# Fitting a minibinder to a saposin B-type domain

The surface this binder covers is mostly helical, with leucines and aromatic rings lying among polar and charged side chains. It belongs to the saposin B-type domain of human Proactivator polypeptide-like 1, and the binder is an 80-residue protein with four helices.

Target sequence: EGALCQDCVRQVSRLQEAVRSNLTLADLNIQEQCESLGPGLAVLCKNYLFQFFVPADQALRLLPPQELCRKGGFCEELG

Starting binder: QDVSDLSKEEIDKYIKELDKAQKETTSPIAKILIIFLKVVLGAYSPEDRELLKEIAKKYKGNEEYRNLIALTVIKIALAN

Co-folded model of the target and the binder:
Amino acid sequence: EGALCQDCVRQVSRLQEAVRSNLTLADLNIQEQCESLGPGLAVLCKNYLFQFFVPADQALRLLPPQELCRKGGFCEELG
Amino acid sequence: QDVSDLSKEEIDKYIKELDKAQKETTSPIAKILIIFLKVVLGAYSPEDRELLKEIAKKYKGNEEYRNLIALTVIKIALAN
């Protein structure tokens, strides 16, 4: 609906495109940010953020951004 | 994969650590990362989703936050 929904759809679409291009969250300096969570959580954070861009994730390849944003709560449900 | 390699005890420990860190942090990036990890471990809540939406509104001009938020939205959608 409003700006939040439209921004979500744009952001999700850009992320799907980045995954197809093998861009990783490491390019976003995420390793340093993971350290802010403390030693135990930093390891968990780095493991899951680095590995999440594996191309086999079906939602990242097959579901439209509008549907993802609706199910994620950023857009209104259709009914 | 990596989550399936964790025991129940390890998952419960991480959830407790995530809840504590969520209360203590003032960093918006850390708040997003905590929510993402809670979704990954199956422990997110509707309150976490509302917090994510508030962060998205407040920091919508920041590209790094936008990518992390989009990733977290996708994980929430898959959990539903």

At the start, binder helices 1 and 2 cover the target from Q33 to F52. Helix 3 meets target L4 and F74, while helix 4 runs from target Q11 toward L68 and G72.

All structures and outcomes here are computed, and none has been checked by experiment. Each mutant is built on the working design, the best so far, and replaces it only by ranking better.

## 1. Y14H/V40L

Y14H/V40L ranks about the same as the starting design. Histidine takes over the tyrosine's contact with target L44, and leucine in helix 2 rests against target Y48 as valine did. Both swaps preserve their partners, which may be why little changes.

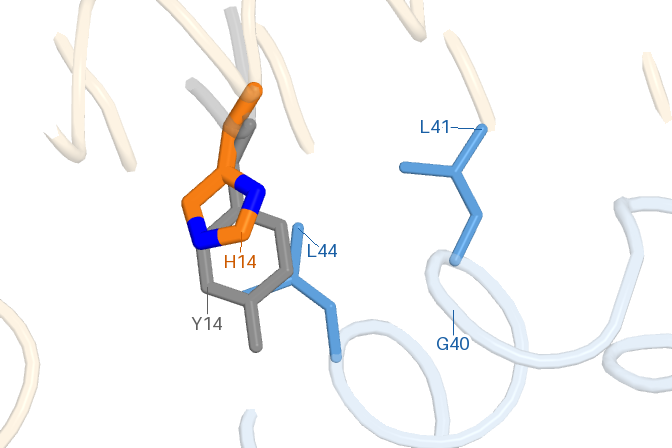
Y14H beside target G40, L41 and L44, with the old side chain gray, the new one orange and target residues blue. In every panel, a dashed line is a polar contact in that particular model; some don't hold up in repeat predictions, and the text doesn't count them.

## 2. L18W/K60N

With L18W/K60N, the design ranks far worse. Tryptophan in helix 1 still meets target L41, and the loop asparagine touches target D7 and hydrogen-bonds to Q11. However, binder L37 loses target L44. The large ring may disturb nearby packing, though the two swaps cannot be separated.

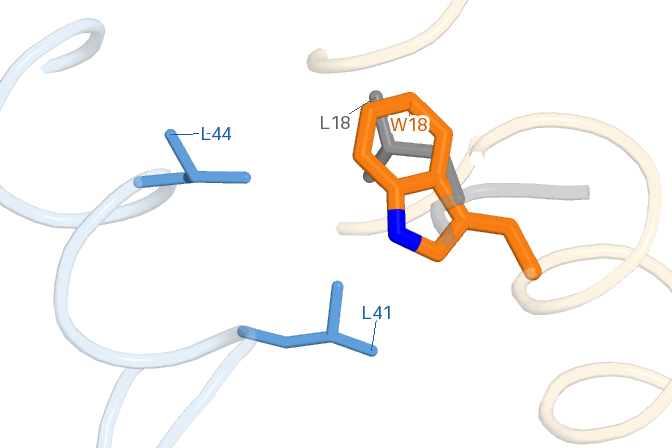
L18W with target L41 and L44.

## 3. L18F/L33I

L18F/L33I ranks worse. Phenylalanine keeps the contact with target L41. In helix 2, binder L33 reached target Q33, L37 and C45, whereas isoleucine reaches only Q33. Branching near the backbone may cost it that reach, although a ring at binder position 18 is again a suspect.

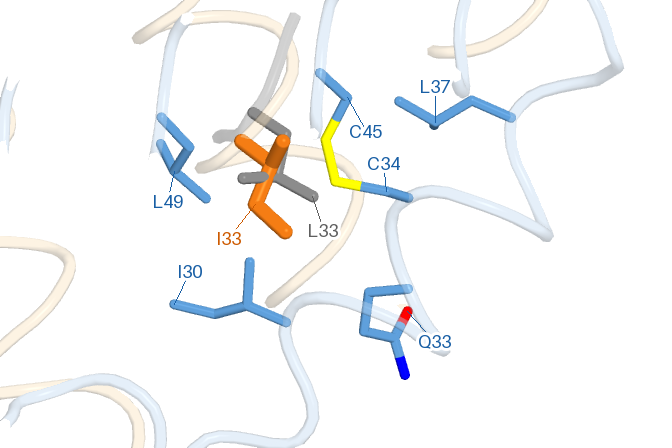
L33I among target I30, Q33, C34, L37, C45 and L49.

## 4. Y14H/A43G

Y14H/A43G leaves the ranking essentially unchanged. Histidine again lies against target L44, and binder loop position 43 has no lasting target contact as alanine or glycine. Two level results suggest that binder position 14 does not require tyrosine.

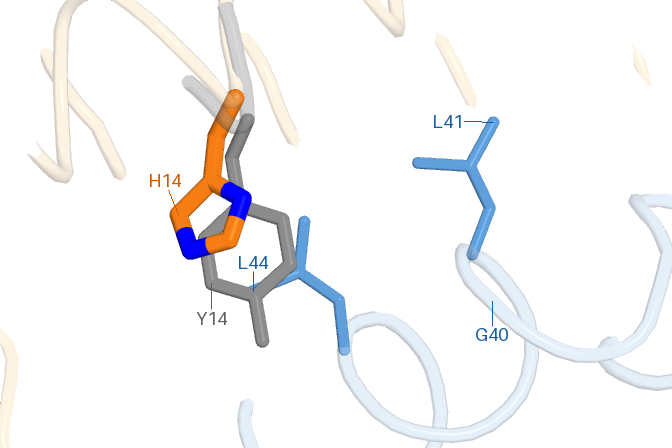
Y14H near target G40, L41 and L44.

## 5. I69S/A70W

The helix 4 pair I69S/A70W ranks worse. Serine gives up the isoleucine's contact with target F74. Where alanine touched target Q11 and V12, tryptophan spreads across D7, C8, Q11, L15 and F74, while binder A56 and K57 lose their partners. The ring may gain its contacts at the expense of helix 3.

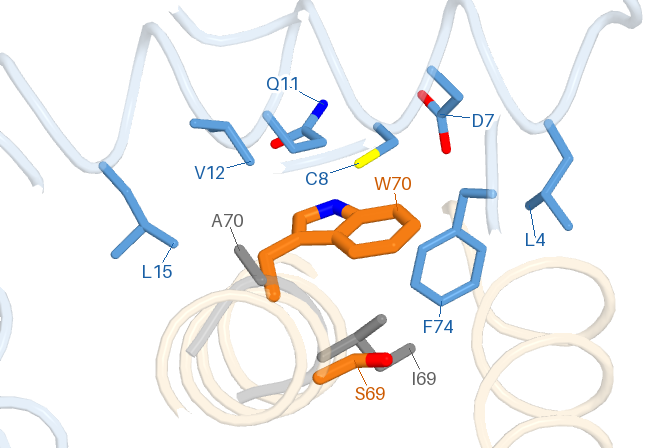
A70W and I69S with target L4, D7, C8, Q11, V12, L15 and F74.

## 6. E17I/V73I

There is no real change in rank for E17I/V73I. The new isoleucines keep the old partners: target L41 for position 17, and target C8 and F74 for position 73. Extra hydrophobic bulk seems tolerated here without adding much.

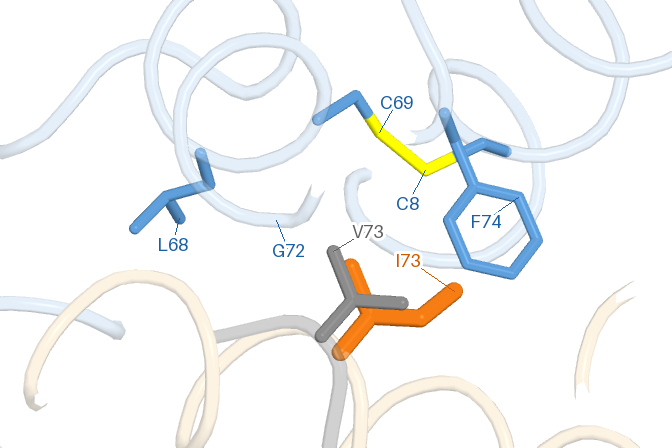
V73I among target C8, L68, C69, G72 and F74.

## 7. I29T/L41F

I29T/L41F ranks better and becomes the working design. Both swaps sit in helix 2. Threonine stays against target Q33, a reasonable neighbor for a small polar side chain. Binder L41 only grazed target L44, but phenylalanine lies against both L44 and Y48. That broader hydrophobic contact plausibly helps, though neither swap is tested alone.

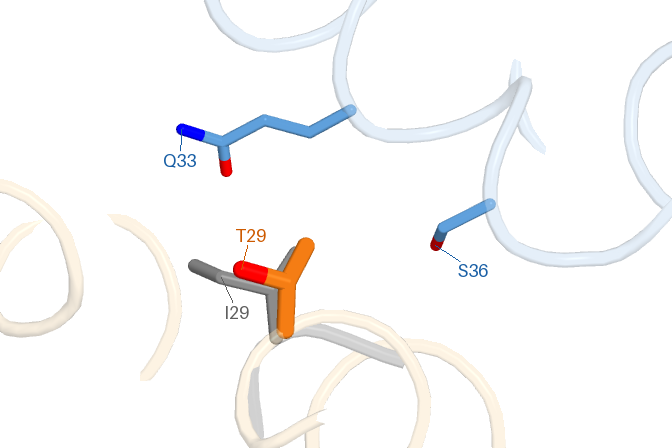
I29T beside target Q33 and S36.

## 8. V40Y/R66Q

Adding V40Y/R66Q makes the design rank better, and both swaps carry forward. Valine touched target Y48, while tyrosine also reaches target F52 and hydrogen-bonds to the Y48 backbone. Leucine in mutant 1 made neither addition.

In helix 4, glutamine keeps the arginine's contact with target Q11 but removes a positive charge near target R14. Fuller aromatic packing, reduced repulsion or both could account for the gain.

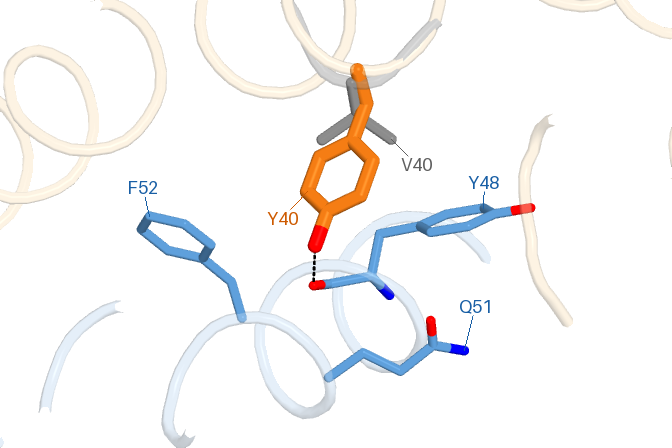
V40Y with target Y48, Q51 and F52.

## 9. Q1M/E64W

Q1M/E64W ranks worse than the new working design. The binder's first residue extends its backbone hydrogen bonding from target Y48 to N47 and Q51 as well. In helix 4, a glutamate that skimmed target Q33 becomes a tryptophan against target L28 and N29. These gains do not explain the drop, though binder K60 losing its salt bridge to target D7 might contribute.

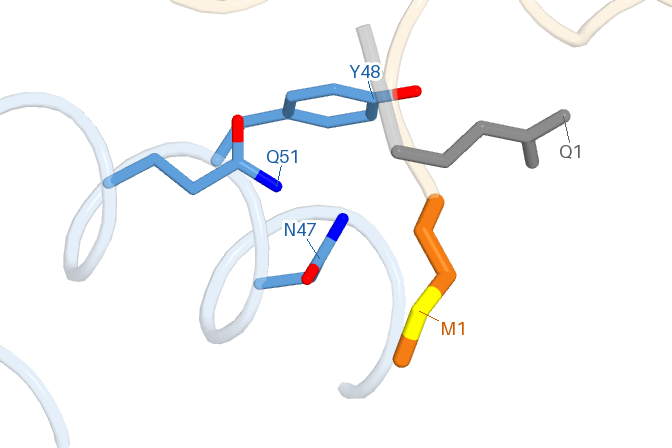
Q1M beside target N47, Y48 and Q51.

## 10. Y14V/A77L

The Y14V/A77L mutant ranks far worse. Valine still touches target L44. Near the end of helix 4, leucine adds target L63 to the alanine's partners, L68 and K71, but binder V73 loses target C8 and G72. The larger side chain may wedge the helix away, although losing the ring at binder position 14 could also matter.

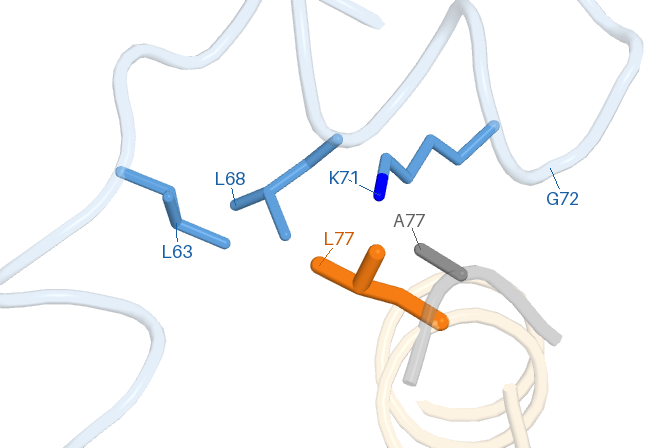
A77L among target L63, L68, K71 and G72.

## 11. F36L/L71I

F36L/L71I also ranks far worse. In helix 2, binder F36 spanned target Y48, L49 and F52, and leucine retains only L49. Binder position 71, in helix 4, shifts from target L25 and I30 to L15, F53 and V54. Losing contact with two aromatic rings looks costly, but this pair alone cannot settle the cause.

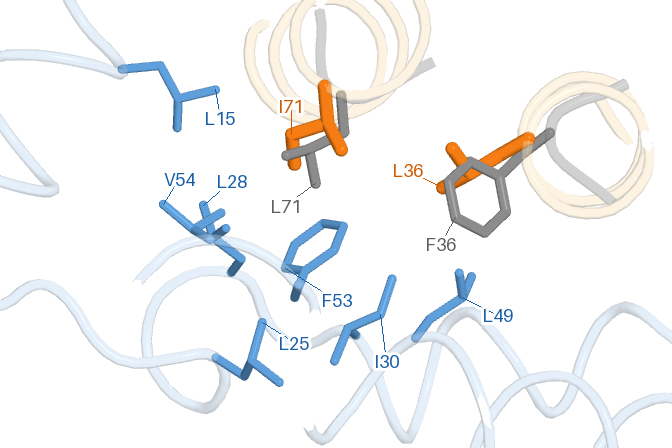
L71I and F36L with target L15, L25, I30, L49, F53 and V54.

## 12. L6Y/I74V

L6Y/I74V ranks level with the working design. The loop tyrosine hydrogen-bonds to target Y48, which leucine hardly reached. In helix 4, valine keeps target F52 and L68 while trading L60 for A56. This hydrophobic site appears to accept a slightly smaller side chain.

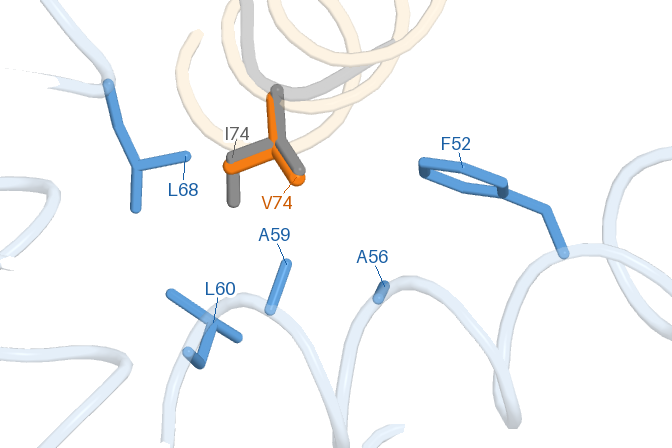
I74V among target F52, A56, A59, L60 and L68.

## 13. Q1H/I76N

With Q1H/I76N, the design ranks far worse. Histidine preserves the backbone hydrogen bond to target Y48 and adds one to Q51. Binder I76 sat against target G72, but asparagine only brushes K71 and G72, and binder F36 loses target F52. Glycine leaves its backbone exposed, so a nonpolar side chain may make the better cover.

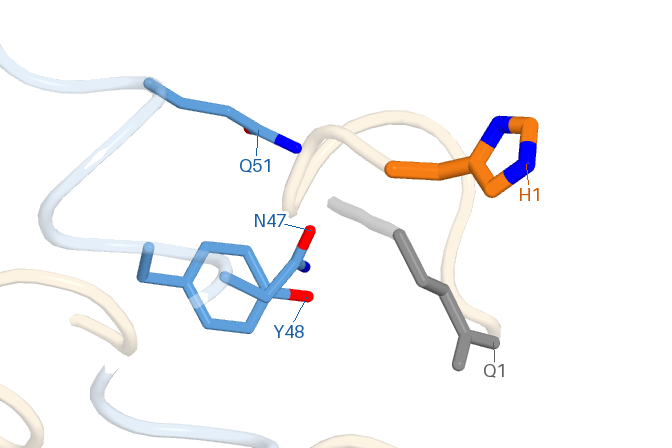
Q1H beside target N47, Y48 and Q51.

## 14. K53F/I74K

K53F/I74K ranks far worse. In helix 3, phenylalanine touches target G73 and F74 but lacks the lysine's hydrogen bond to the G73 backbone and its contact with target L4. The new binder K74 loses target L60 and places a charge against F52 and L68. Since valine was tolerated there, burying that charge is a plausible penalty alongside the lost bond.

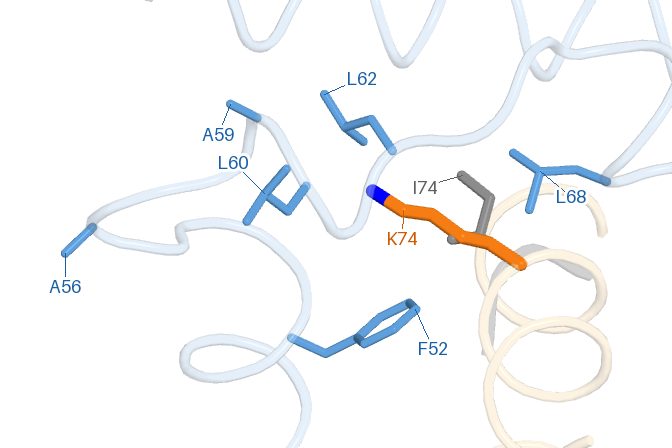
I74K among target F52, A56, A59, L60, L62 and L68.

## 15. E17I/L71I

The ranking holds about steady for E17I/L71I. Binder I17 sits more firmly on target L41 than glutamate did, while position 71 keeps target I30 and exchanges L25 for F52. Because L71I is tolerated here, F36L becomes the likelier cause of the drop in mutant 11.

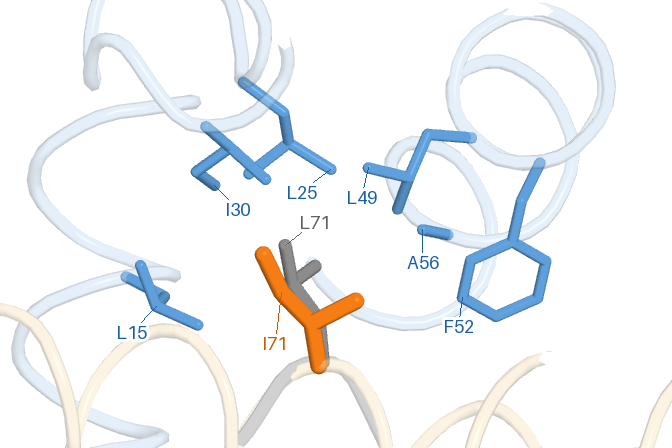
L71I with target L15, L25, I30, L49, F52 and A56.

## 16. K60Y/L71V

K60Y/L71V ranks worse. The loop tyrosine stays against target D7 and hydrogen-bonds to target R10, but cannot replace the lysine's salt bridge to D7. Valine touches target F52 and loses both L25 and I30. The missing charge pair or the shorter side chain could be responsible.

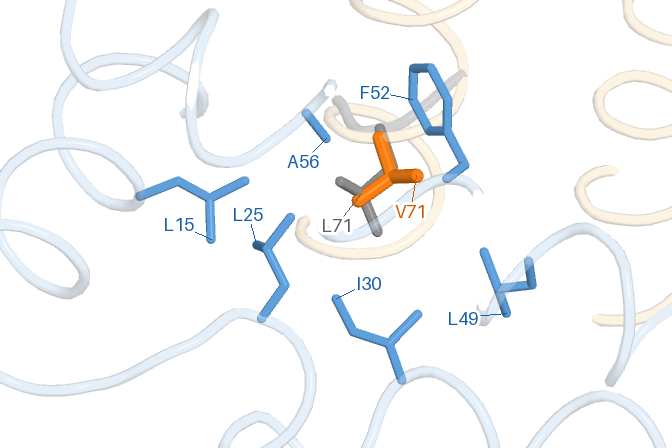
L71V with target L15, L25, I30, L49, F52 and A56.

## 17. T29I/E63H

T29I/E63H ranks about the same. The restored isoleucine keeps target Q33 but loses S36, and histidine in helix 4 replaces a salt bridge to target R14 with a hydrogen bond. Reverting binder position 29 at little apparent cost hints that L41F mattered more in mutant 7.

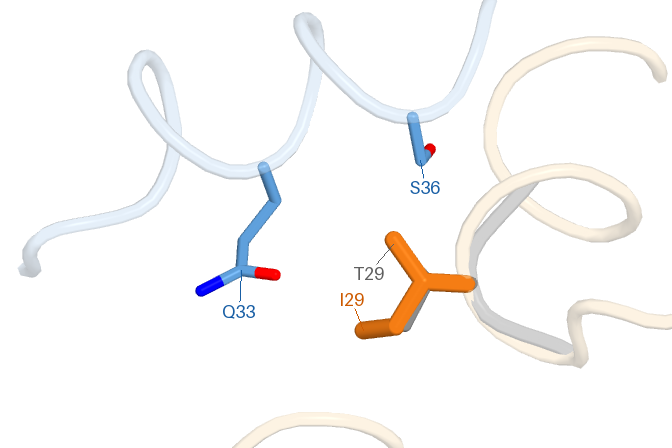
T29I beside target Q33 and S36.

## 18. R49Q/E64I

R49Q/E64I ranks slightly better and becomes the working design. In helix 3, arginine had no stable target contact, and glutamine just grazes target G72 and G73. Isoleucine settles against target Q33, which glutamate only skimmed. That closer fit may suit the site better than the tryptophan of mutant 9, which lay against other residues.

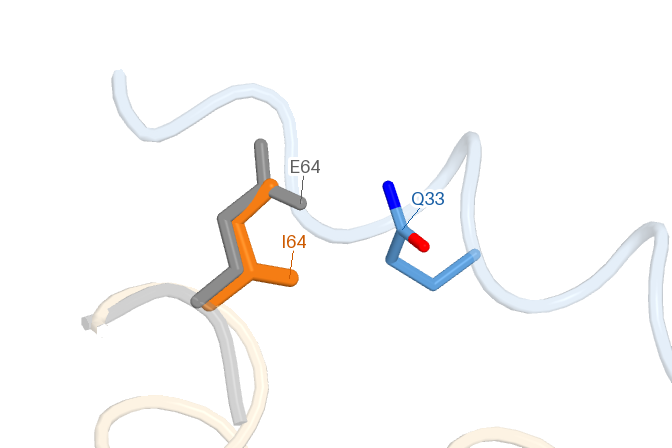
E64I beside target Q33.

## 19. E63Q/A70V

E63Q/A70V makes no clear difference to the rank and is not kept. Glutamine trades the salt bridge with target R14 for hydrogen bonds to Q11 and R14. Valine adds target V12 and L15 to the alanine's contact with Q11, while binder N67 loses its bond to target Q11. The gains and losses may cancel.

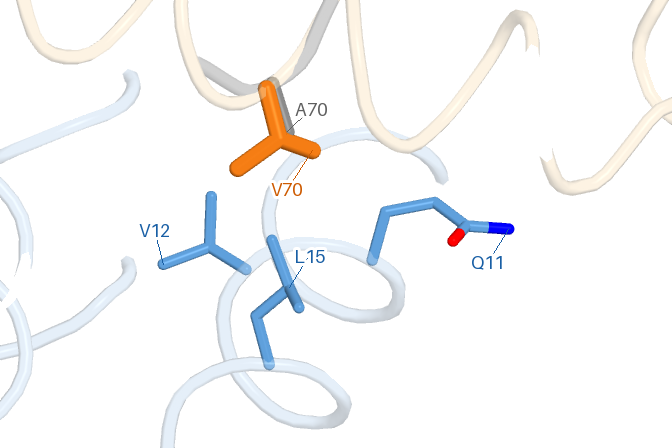
A70V with target Q11, V12 and L15.

## What this target wants from a binder

The best design is mutant 18, which carries I29T/V40Y/L41F/R49Q/E64I/R66Q. It ranks far better than the start, and its interface is predicted with confidence.

Final binder: QDVSDLSKEEIDKYIKELDKAQKETTSPTAKILIIFLKVYFGAYSPEDQELLKEIAKKYKGNEIYQNLIALTVIKIALAN

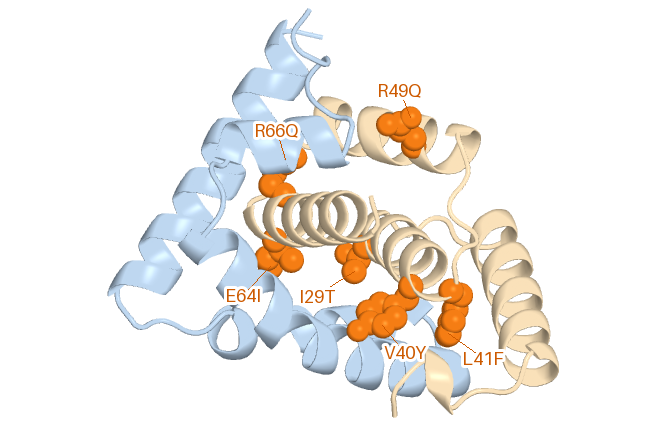
The final complex, with the target pale blue, the binder pale orange and side chains that differ from the start as orange spheres.

Because the swaps came in pairs, preferences at single positions remain inferences. The predictions favor aromatic side chains at binder positions 36, 40 and 41, surrounding target Y48 and extending to L44 and F52. Beside them, binder L33 reaches target L37 and C45.

Along helix 4, they favor nonpolar side chains of fitting size: isoleucine at 64 and 76, alanine or valine at 70, leucine or isoleucine at 71, isoleucine or valine at 73 and 74, and alanine at 77. Among polar contacts, they favor binder K53 at the target G73 backbone, binder K60 opposite target D7, and a neutral binder Q66 near target R14.

The predictions argue against rings at binder position 18, tryptophan at 64 or 70, extra bulk at 77, a charge at 74, a polar residue at 76, and giving up the ring at 36.